# Fitting a minibinder to the ribonuclease VapC

This site on the bacterial ribonuclease VapC poses a mixed chemical problem. Greasy helical side chains need covering, yet they lie among charged residues and backbone groups that need water or a hydrogen-bond partner. Every structure and binding effect described here was computed, not measured.

Target sequence: MKYVLDTNACIRILKGDAPSMLRKIVCVSTDNVIIPAIVRFELYYGAYKRSRSAETLNKLNDFLETFEHADMDSRVGEIAGKLRADLERKGQPVGPYDLLIGATAISLGCILITHNKREFSRIDNLVVEDWEE

Starting binder, 64 residues: METLAEAIERFSGEDSPRAQLAVYFLREREANRASGGQSDADLARLLRTFVDIYDSGEFDDFEV

Computed backbone of the complex, before any changes:
């Protein structure tokens, strides 16, 4: 079974203040944990906006190298486009980055790891787990 | 190459709560290795990476 981390999950792991997340990562093996390109974009933005970004970037790259990556492709774009239209019809919009993260997890057949089950539960066919519980 | 047991020993005396927690999780993984988990070398590298991150303090106030 493979897992996709959302951005907030990565931040919790980087801060080290969610010990249940580290336990889960060890249990499932890092080969089965994916940080998708959208999450990588958000993490790099966080690092580059710091005044001493080079030090932060060095450590962020060590973190990212620990896990697998997934690029955004046209299949993810199609899934996300359909999901956005469907959710708008239901009056249940989801933020655009969260939508793309969810679409990536669906495209890969992965479980999404998030503490924000409320938002992601709106997305049909997305399996979510919260590793902070 | 450093073994998982050597990495655990090297980091087990550190005062950082986050380093101690990372060592605790890797000790649990070592105890359960018979179930077919990651190699000792991979786990030692994982331990080294997270302890270095936590001891650096670079992410204590990190936000996106």
């Amino acid at each position: 079974m493979k897992y996709v981390l959302d951005t907030n999950a990565c931040i919790r792991i980087l801060k080290g203040d969610a010990p249940s997340m580290l336990r889960k990562i060890v249990c499932v093996s890092t080969d089965n944990v994916i940080i998708p390109a959208i999450v990588r974009f958000e993490l790099y933005y966080g690092a580059y906006k710091r005044s001493r970004s080079a030090e932060t970037l060095n450590k962020l790259n060590d973190f990212l190298e620990t896990f697998e990556h997934a690029d955004m492709d046209s299949r993810v774009g199609e899934i996300a486009g359909k999901l956005r239209a469907d959710l708008e019809r239901k009056g249940q919009p989801v933020g655009p980055y969260d939508l793309l993260i969810g679409a990536t997890a669906i495209s890969l057949g992965c479980i999404l790891i998030t503490h924000n089950k409320r938002e992601f539960s709106r997305i049909d066919n997305l399996v979510v787990e919260d590793w902070e519980e | 190459m450093e073994t998982l047991a050597e990495a655990i020993e090297r980091f087990s005396g550190e005062d950082s709560p986050r380093a101690q927690l990372a060592v605790y999780f890797l000790r649990e993984r070592e105890a359960n290795r018979a179930s077919g988990g990651q190699s000792d070398a991979d786990l030692a590298r994982l331990l080294r990476t997270f302890v270095d991150i936590y001891d650096s303090g670079e992410f204590d106030d990190f936000e996106v």

Each round mutated the reference, meaning the best binder so far.

## Round 1: p.Tyr54Leu and p.Phe62Asp

Binder Tyr54, in helix 3, hydrogen-bonded to the backbone of target Ile13. Phe62, in the binder's tail, nestled among target Ile11, Leu43, Gly46, Ala47, Arg50 and Thr56.

The pair underperformed badly in silico and gave no reliable pose. Losing a hydrogen bond and putting a charge in a greasy pocket could both have contributed.

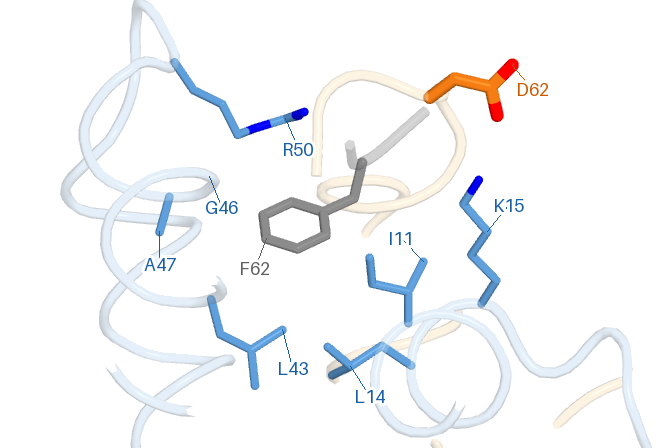
The p.Phe62Asp variant laid onto the earlier pose near target Ile11 and Leu43, with the old side chain gray, the new one orange and target residues blue. Dashes in these pictures mark polar contacts in a single prediction; the description keeps to bonds found in a majority of the models.

## Round 2: p.Phe25Arg and p.Ile53Val

Phe25, in binder helix 2, covered target Pro19, Leu22 and Arg23, while Ile53 in helix 3 touched target Leu14 and Phe63.

The calculation strongly disfavored the combination and could not place it with confidence. Both mutations probably reduced hydrophobic coverage, though their effects could not be separated.

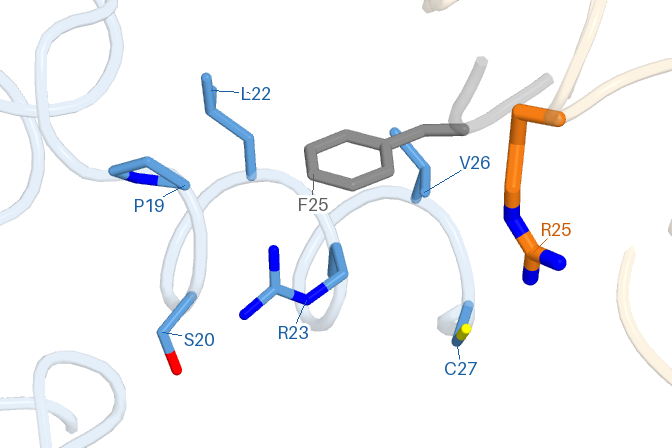
The p.Phe25Arg mutation beside target Pro19, Leu22 and Arg23.

## Round 3: p.Phe25Met and p.Phe59Lys

The ring covering target Pro19, Leu22 and Arg23 was replaced again, along with tail residue Phe59, which lay against target Leu14, Thr56, Lys59 and Leu60.

The modelled interaction got weaker. Met25 kept the old contacts and added target Val26, but the new lysine touched only target Lys15, and the binder shifted. Vacating the patch around Leu14 was a plausible cause.

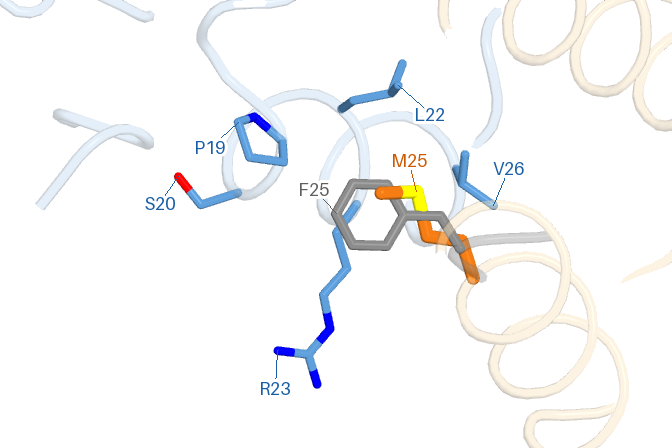
The p.Phe25Met mutation near target Leu22, Arg23 and Val26.

## Round 4: p.Leu21Phe and p.Phe59Trp

Binder Leu21, in helix 2, only grazed target Pro19, whereas Phe59 sat against target Leu14 and Leu60.

Enlarging both was computed to be highly unfavorable, and no dependable pose emerged. Tryptophan may have been too bulky, although the new ring at position 21 could also have interfered.

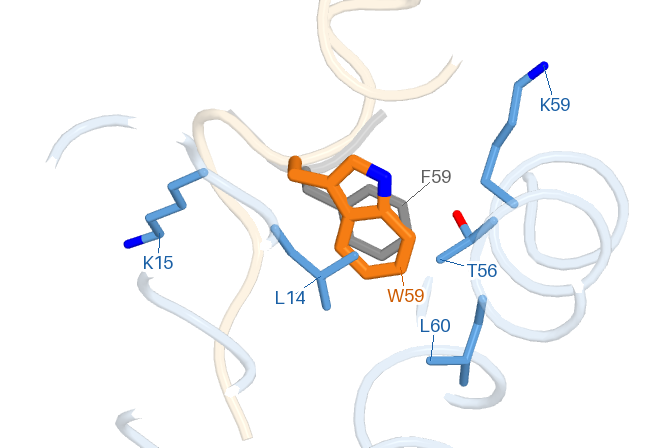
The p.Phe59Trp mutation among target Leu14, Thr56 and Leu60.

## Round 5: p.Asp60Ala

Asp60, in the binder's tail, just brushed target Lys15.

The predicted interaction was essentially unchanged, and the mutation was not kept. Alanine made the same glancing contact, suggesting that the acid contributed little.

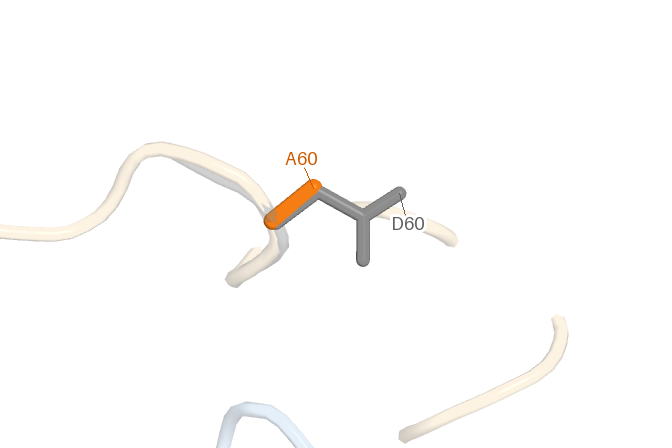
The p.Asp60Ala mutation, with no target residue close enough to draw.

## Round 6: p.Leu46Ile

Binder Leu46, in helix 3, rested on target Thr30.

Its isomer performed about equally in silico, so the reference stayed. Isoleucine touched target Thr66 instead, apparently trading one modest contact for another.

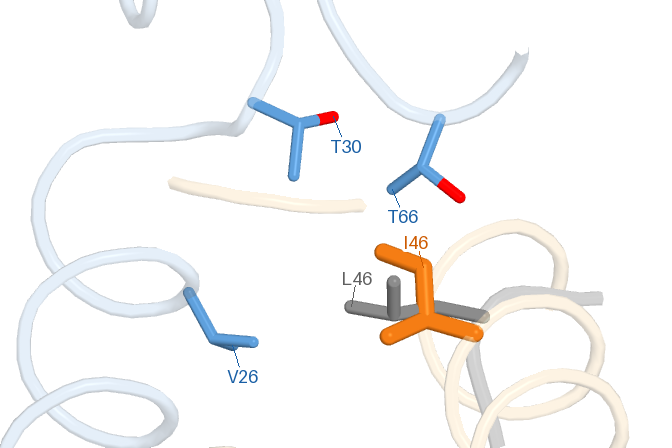
The p.Leu46Ile mutation near target Val26, Thr30 and Thr66.

## Round 7: p.Phe59Arg

This time binder Phe59, the ring against target Leu14 and Leu60, was mutated alone.

The modelled interaction became far weaker, with no trustworthy pose. Arginine is long but ends in a charge, likely a poor substitute on a hydrophobic patch flanked by target lysines.

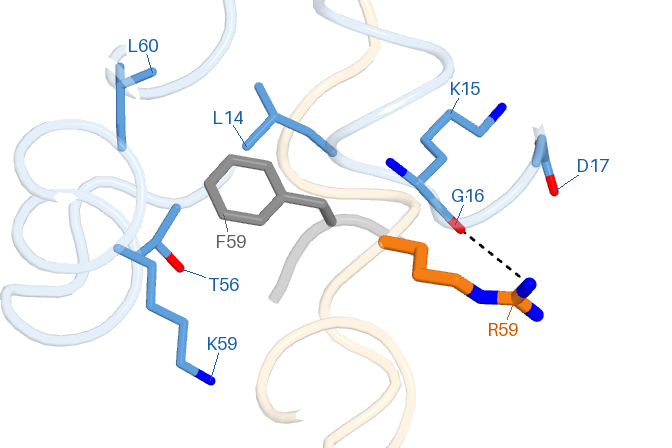
The p.Phe59Arg mutation among target Leu14, Lys15, Lys59 and Leu60.

## Round 8: p.Leu21Ile and p.Tyr54Phe

Binder Leu21 skimmed target Pro19. Tyr54 bonded to the target's Ile13 backbone and touched its Lys15, Gly16 and Leu22.

The calculation was indifferent, and neither mutation was retained. Ile21 reached target Leu22, while Phe54 lost the hydrogen bond and lay against target Leu14, Lys15 and Gly16. New packing may have offset that loss.

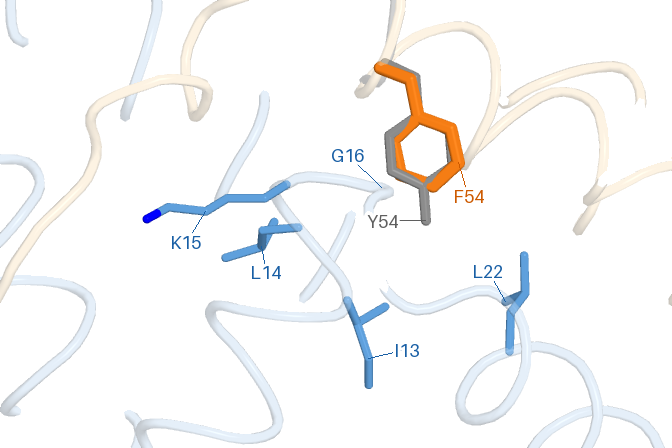
The p.Tyr54Phe mutation beside target Ile13, Leu14 and Gly16.

## Round 9: p.Tyr54Gln

Binder Tyr54, with its hydroxyl on the target's Ile13 backbone and its ring by Gly16, became glutamine.

This variant outperformed the reference in silico and replaced it. Gln54 preserved the hydrogen bond and the Gly16 contact. Binder Leu46, Leu47 and Phe50 gained contacts with target Thr66, Leu22 and Ile25, respectively, although binder Gln38 let go of target Ser29 and Thr30. A slimmer hydrogen-bond donor perhaps allowed helix 3 to settle better.

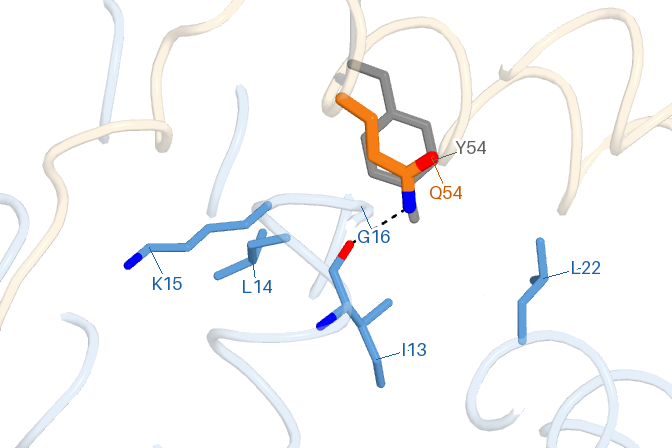
The p.Tyr54Gln mutation near target Ile13, Gly16 and Leu22.

## Round 10: p.Glu58Phe

Glu58, early in the binder's tail, formed a salt bridge with target Arg50 and hydrogen bonds with Thr56, but also lay against the target's Glu55.

The mutation was computed to be favorable and was carried forward. Phe58 kept a backbone hydrogen bond to Arg50 and leaned on target Arg52 and Glu55. Charged side chains have hydrocarbon stems that a ring can cover; this, plus relief from acid-to-acid repulsion, may have outweighed the lost polar contacts.

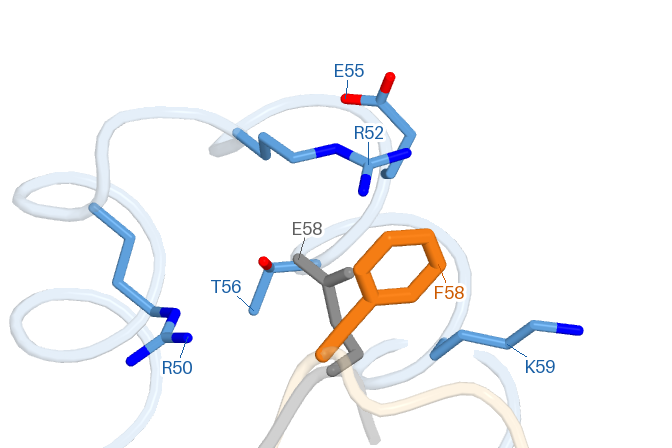
The p.Glu58Phe mutation among target Arg50, Arg52 and Glu55.

## Round 11: p.Leu21Arg and p.Gly36Ser

By now binder Leu21 touched target Pro19 and Leu22. Gly36, in a binder loop, had no consistent partner.

The calculation favored the pair, and both joined the reference. Arg21 hydrogen-bonded to the backbone of target Gly16, while Ser36 only grazed target Cys27 and Ser29. The new bond was an appealing explanation, but this round could not apportion the gain.

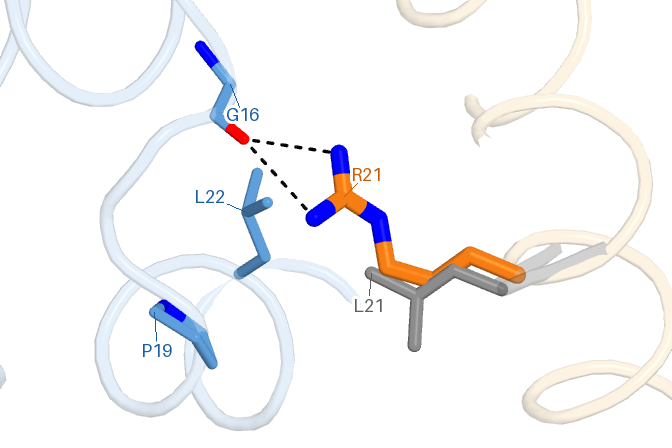
The p.Leu21Arg mutation beside target Gly16, Pro19 and Leu22.

## Round 12: p.Phe50Leu

Phe50, in binder helix 3, spanned target Ile13, Leu22, Ile25, Val26 and Phe67.

The modelled interaction held roughly steady, and phenylalanine stayed. Leucine retained only the Ile13 contact, so the contacts did not explain this tolerance.

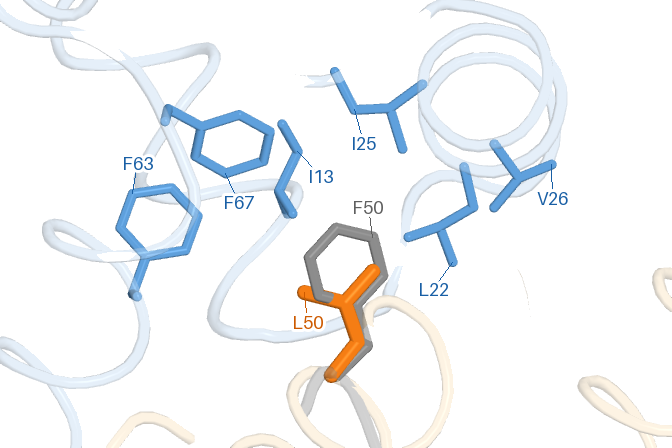
The p.Phe50Leu mutation among target Ile13, Leu22 and Phe67.

## Round 13: p.Arg29Tyr

Binder Arg29, in helix 2, made only marginal contact with target Val26.

Tyrosine underperformed by a wide margin in silico. It settled on Val26, while binder Leu46 lost that residue and Phe50 lost target Ile25. The ring may have displaced helix 3, though that helix also gained contacts and the size of the drop remained unexplained.

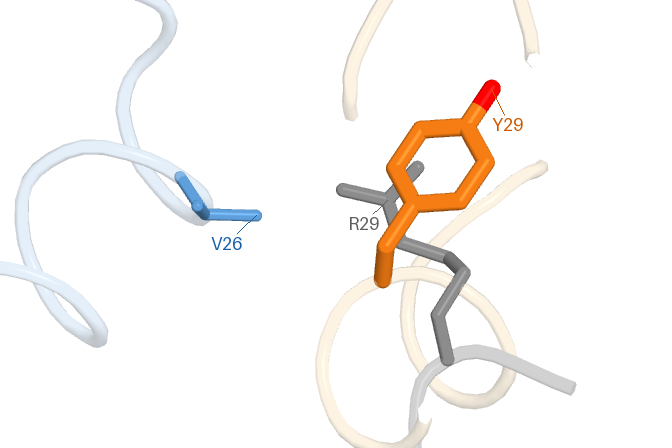
The p.Arg29Tyr mutation next to target Val26.

## Round 14: p.Leu26Gly

Binder Leu26, also in helix 2, had no lasting contact with the target.

Glycine was heavily disfavored by the calculation. It made no steady contact either, and the interface hardly changed. The cost probably arose within the binder, since glycine destabilizes helices and offers no side chain for packing.

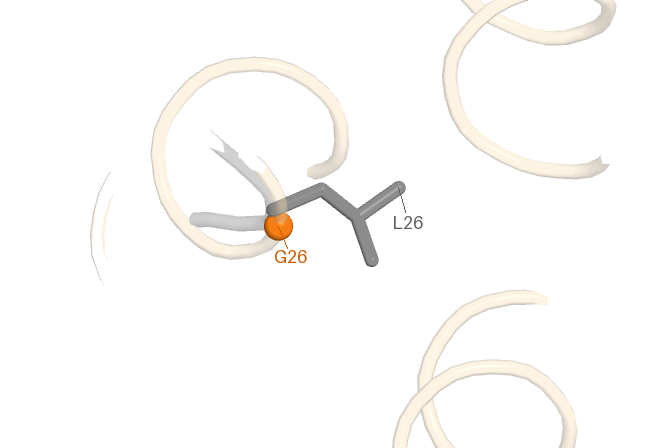
The p.Leu26Gly mutation, with no target residue near enough to show.

## Round 15: p.Arg21Ser

Binder Arg21 reached across to the backbone of target Gly16.

Shortening it weakened the modelled interaction. Serine had no stable target contact, supporting the idea that arginine's reach and hydrogen bond mattered.

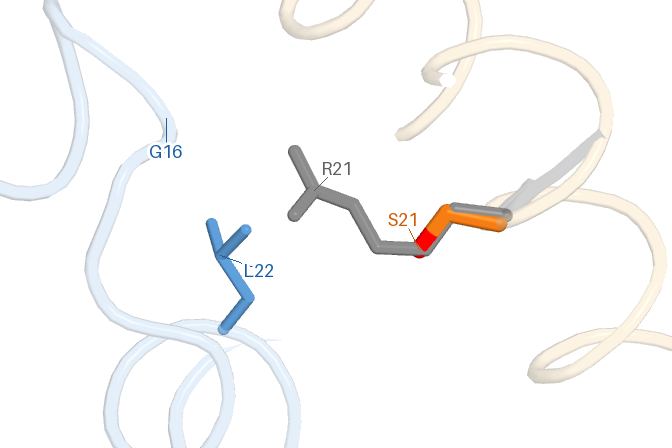
The p.Arg21Ser mutation near target Gly16 and Leu22.

## Round 16: p.Leu46Lys and p.Phe62Met

Binder Leu46 touched target Val26 and Thr30, and Phe62 filled the pocket around target Ile11 and Leu43.

Together the mutations were computed to be unfavorable. Lys46 added hydrogen bonds to the backbones of target Ile25, Val26 and Val28, but Met62 no longer touched target Leu43, Arg50 or Thr56. An underfilled pocket or the cost of stripping water from lysine may have outweighed those bonds.

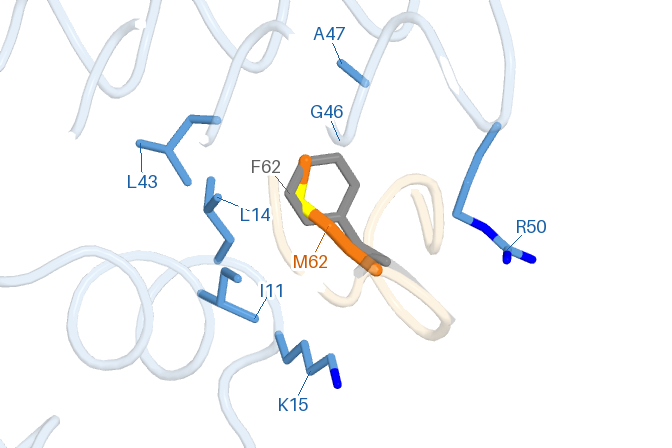
The p.Phe62Met mutation among target Ile11, Leu43 and Arg50.

## The final design

The best design came from round 11 and far outperformed the start in silico. It carried p.Leu21Arg, p.Gly36Ser, p.Tyr54Gln and p.Glu58Phe.

Final sequence: METLAEAIERFSGEDSPRAQRAVYFLREREANRASSGQSDADLARLLRTFVDIQDSGFFDDFEV

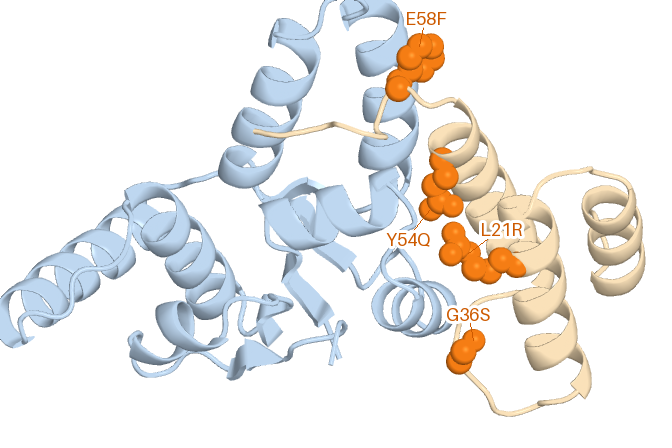
The final complex, with the target pale blue, the binder pale orange and the mutated side chains as orange spheres.

## What VapC wants from a binder

The predictions favored a hydrophobic framework: binder Phe59 against target Leu14 and Leu60, Phe62 by target Ile11 and Leu43, Phe25 over target Leu22, and Ile53 by target Phe63. Of these, only Phe59 was mutated alone. Around them, the calculation preferred Gln54 and Arg21, which bonded to the target backbone, and phenylalanine over glutamate at position 58.

Binder positions 46 and 50 each tolerated another hydrophobic residue, and position 60 tolerated alanine. The predictions argued against a positive charge at 59, tyrosine at 29, serine at 21 and glycine at 26, and, less certainly, against replacing the rings at 25 and 62.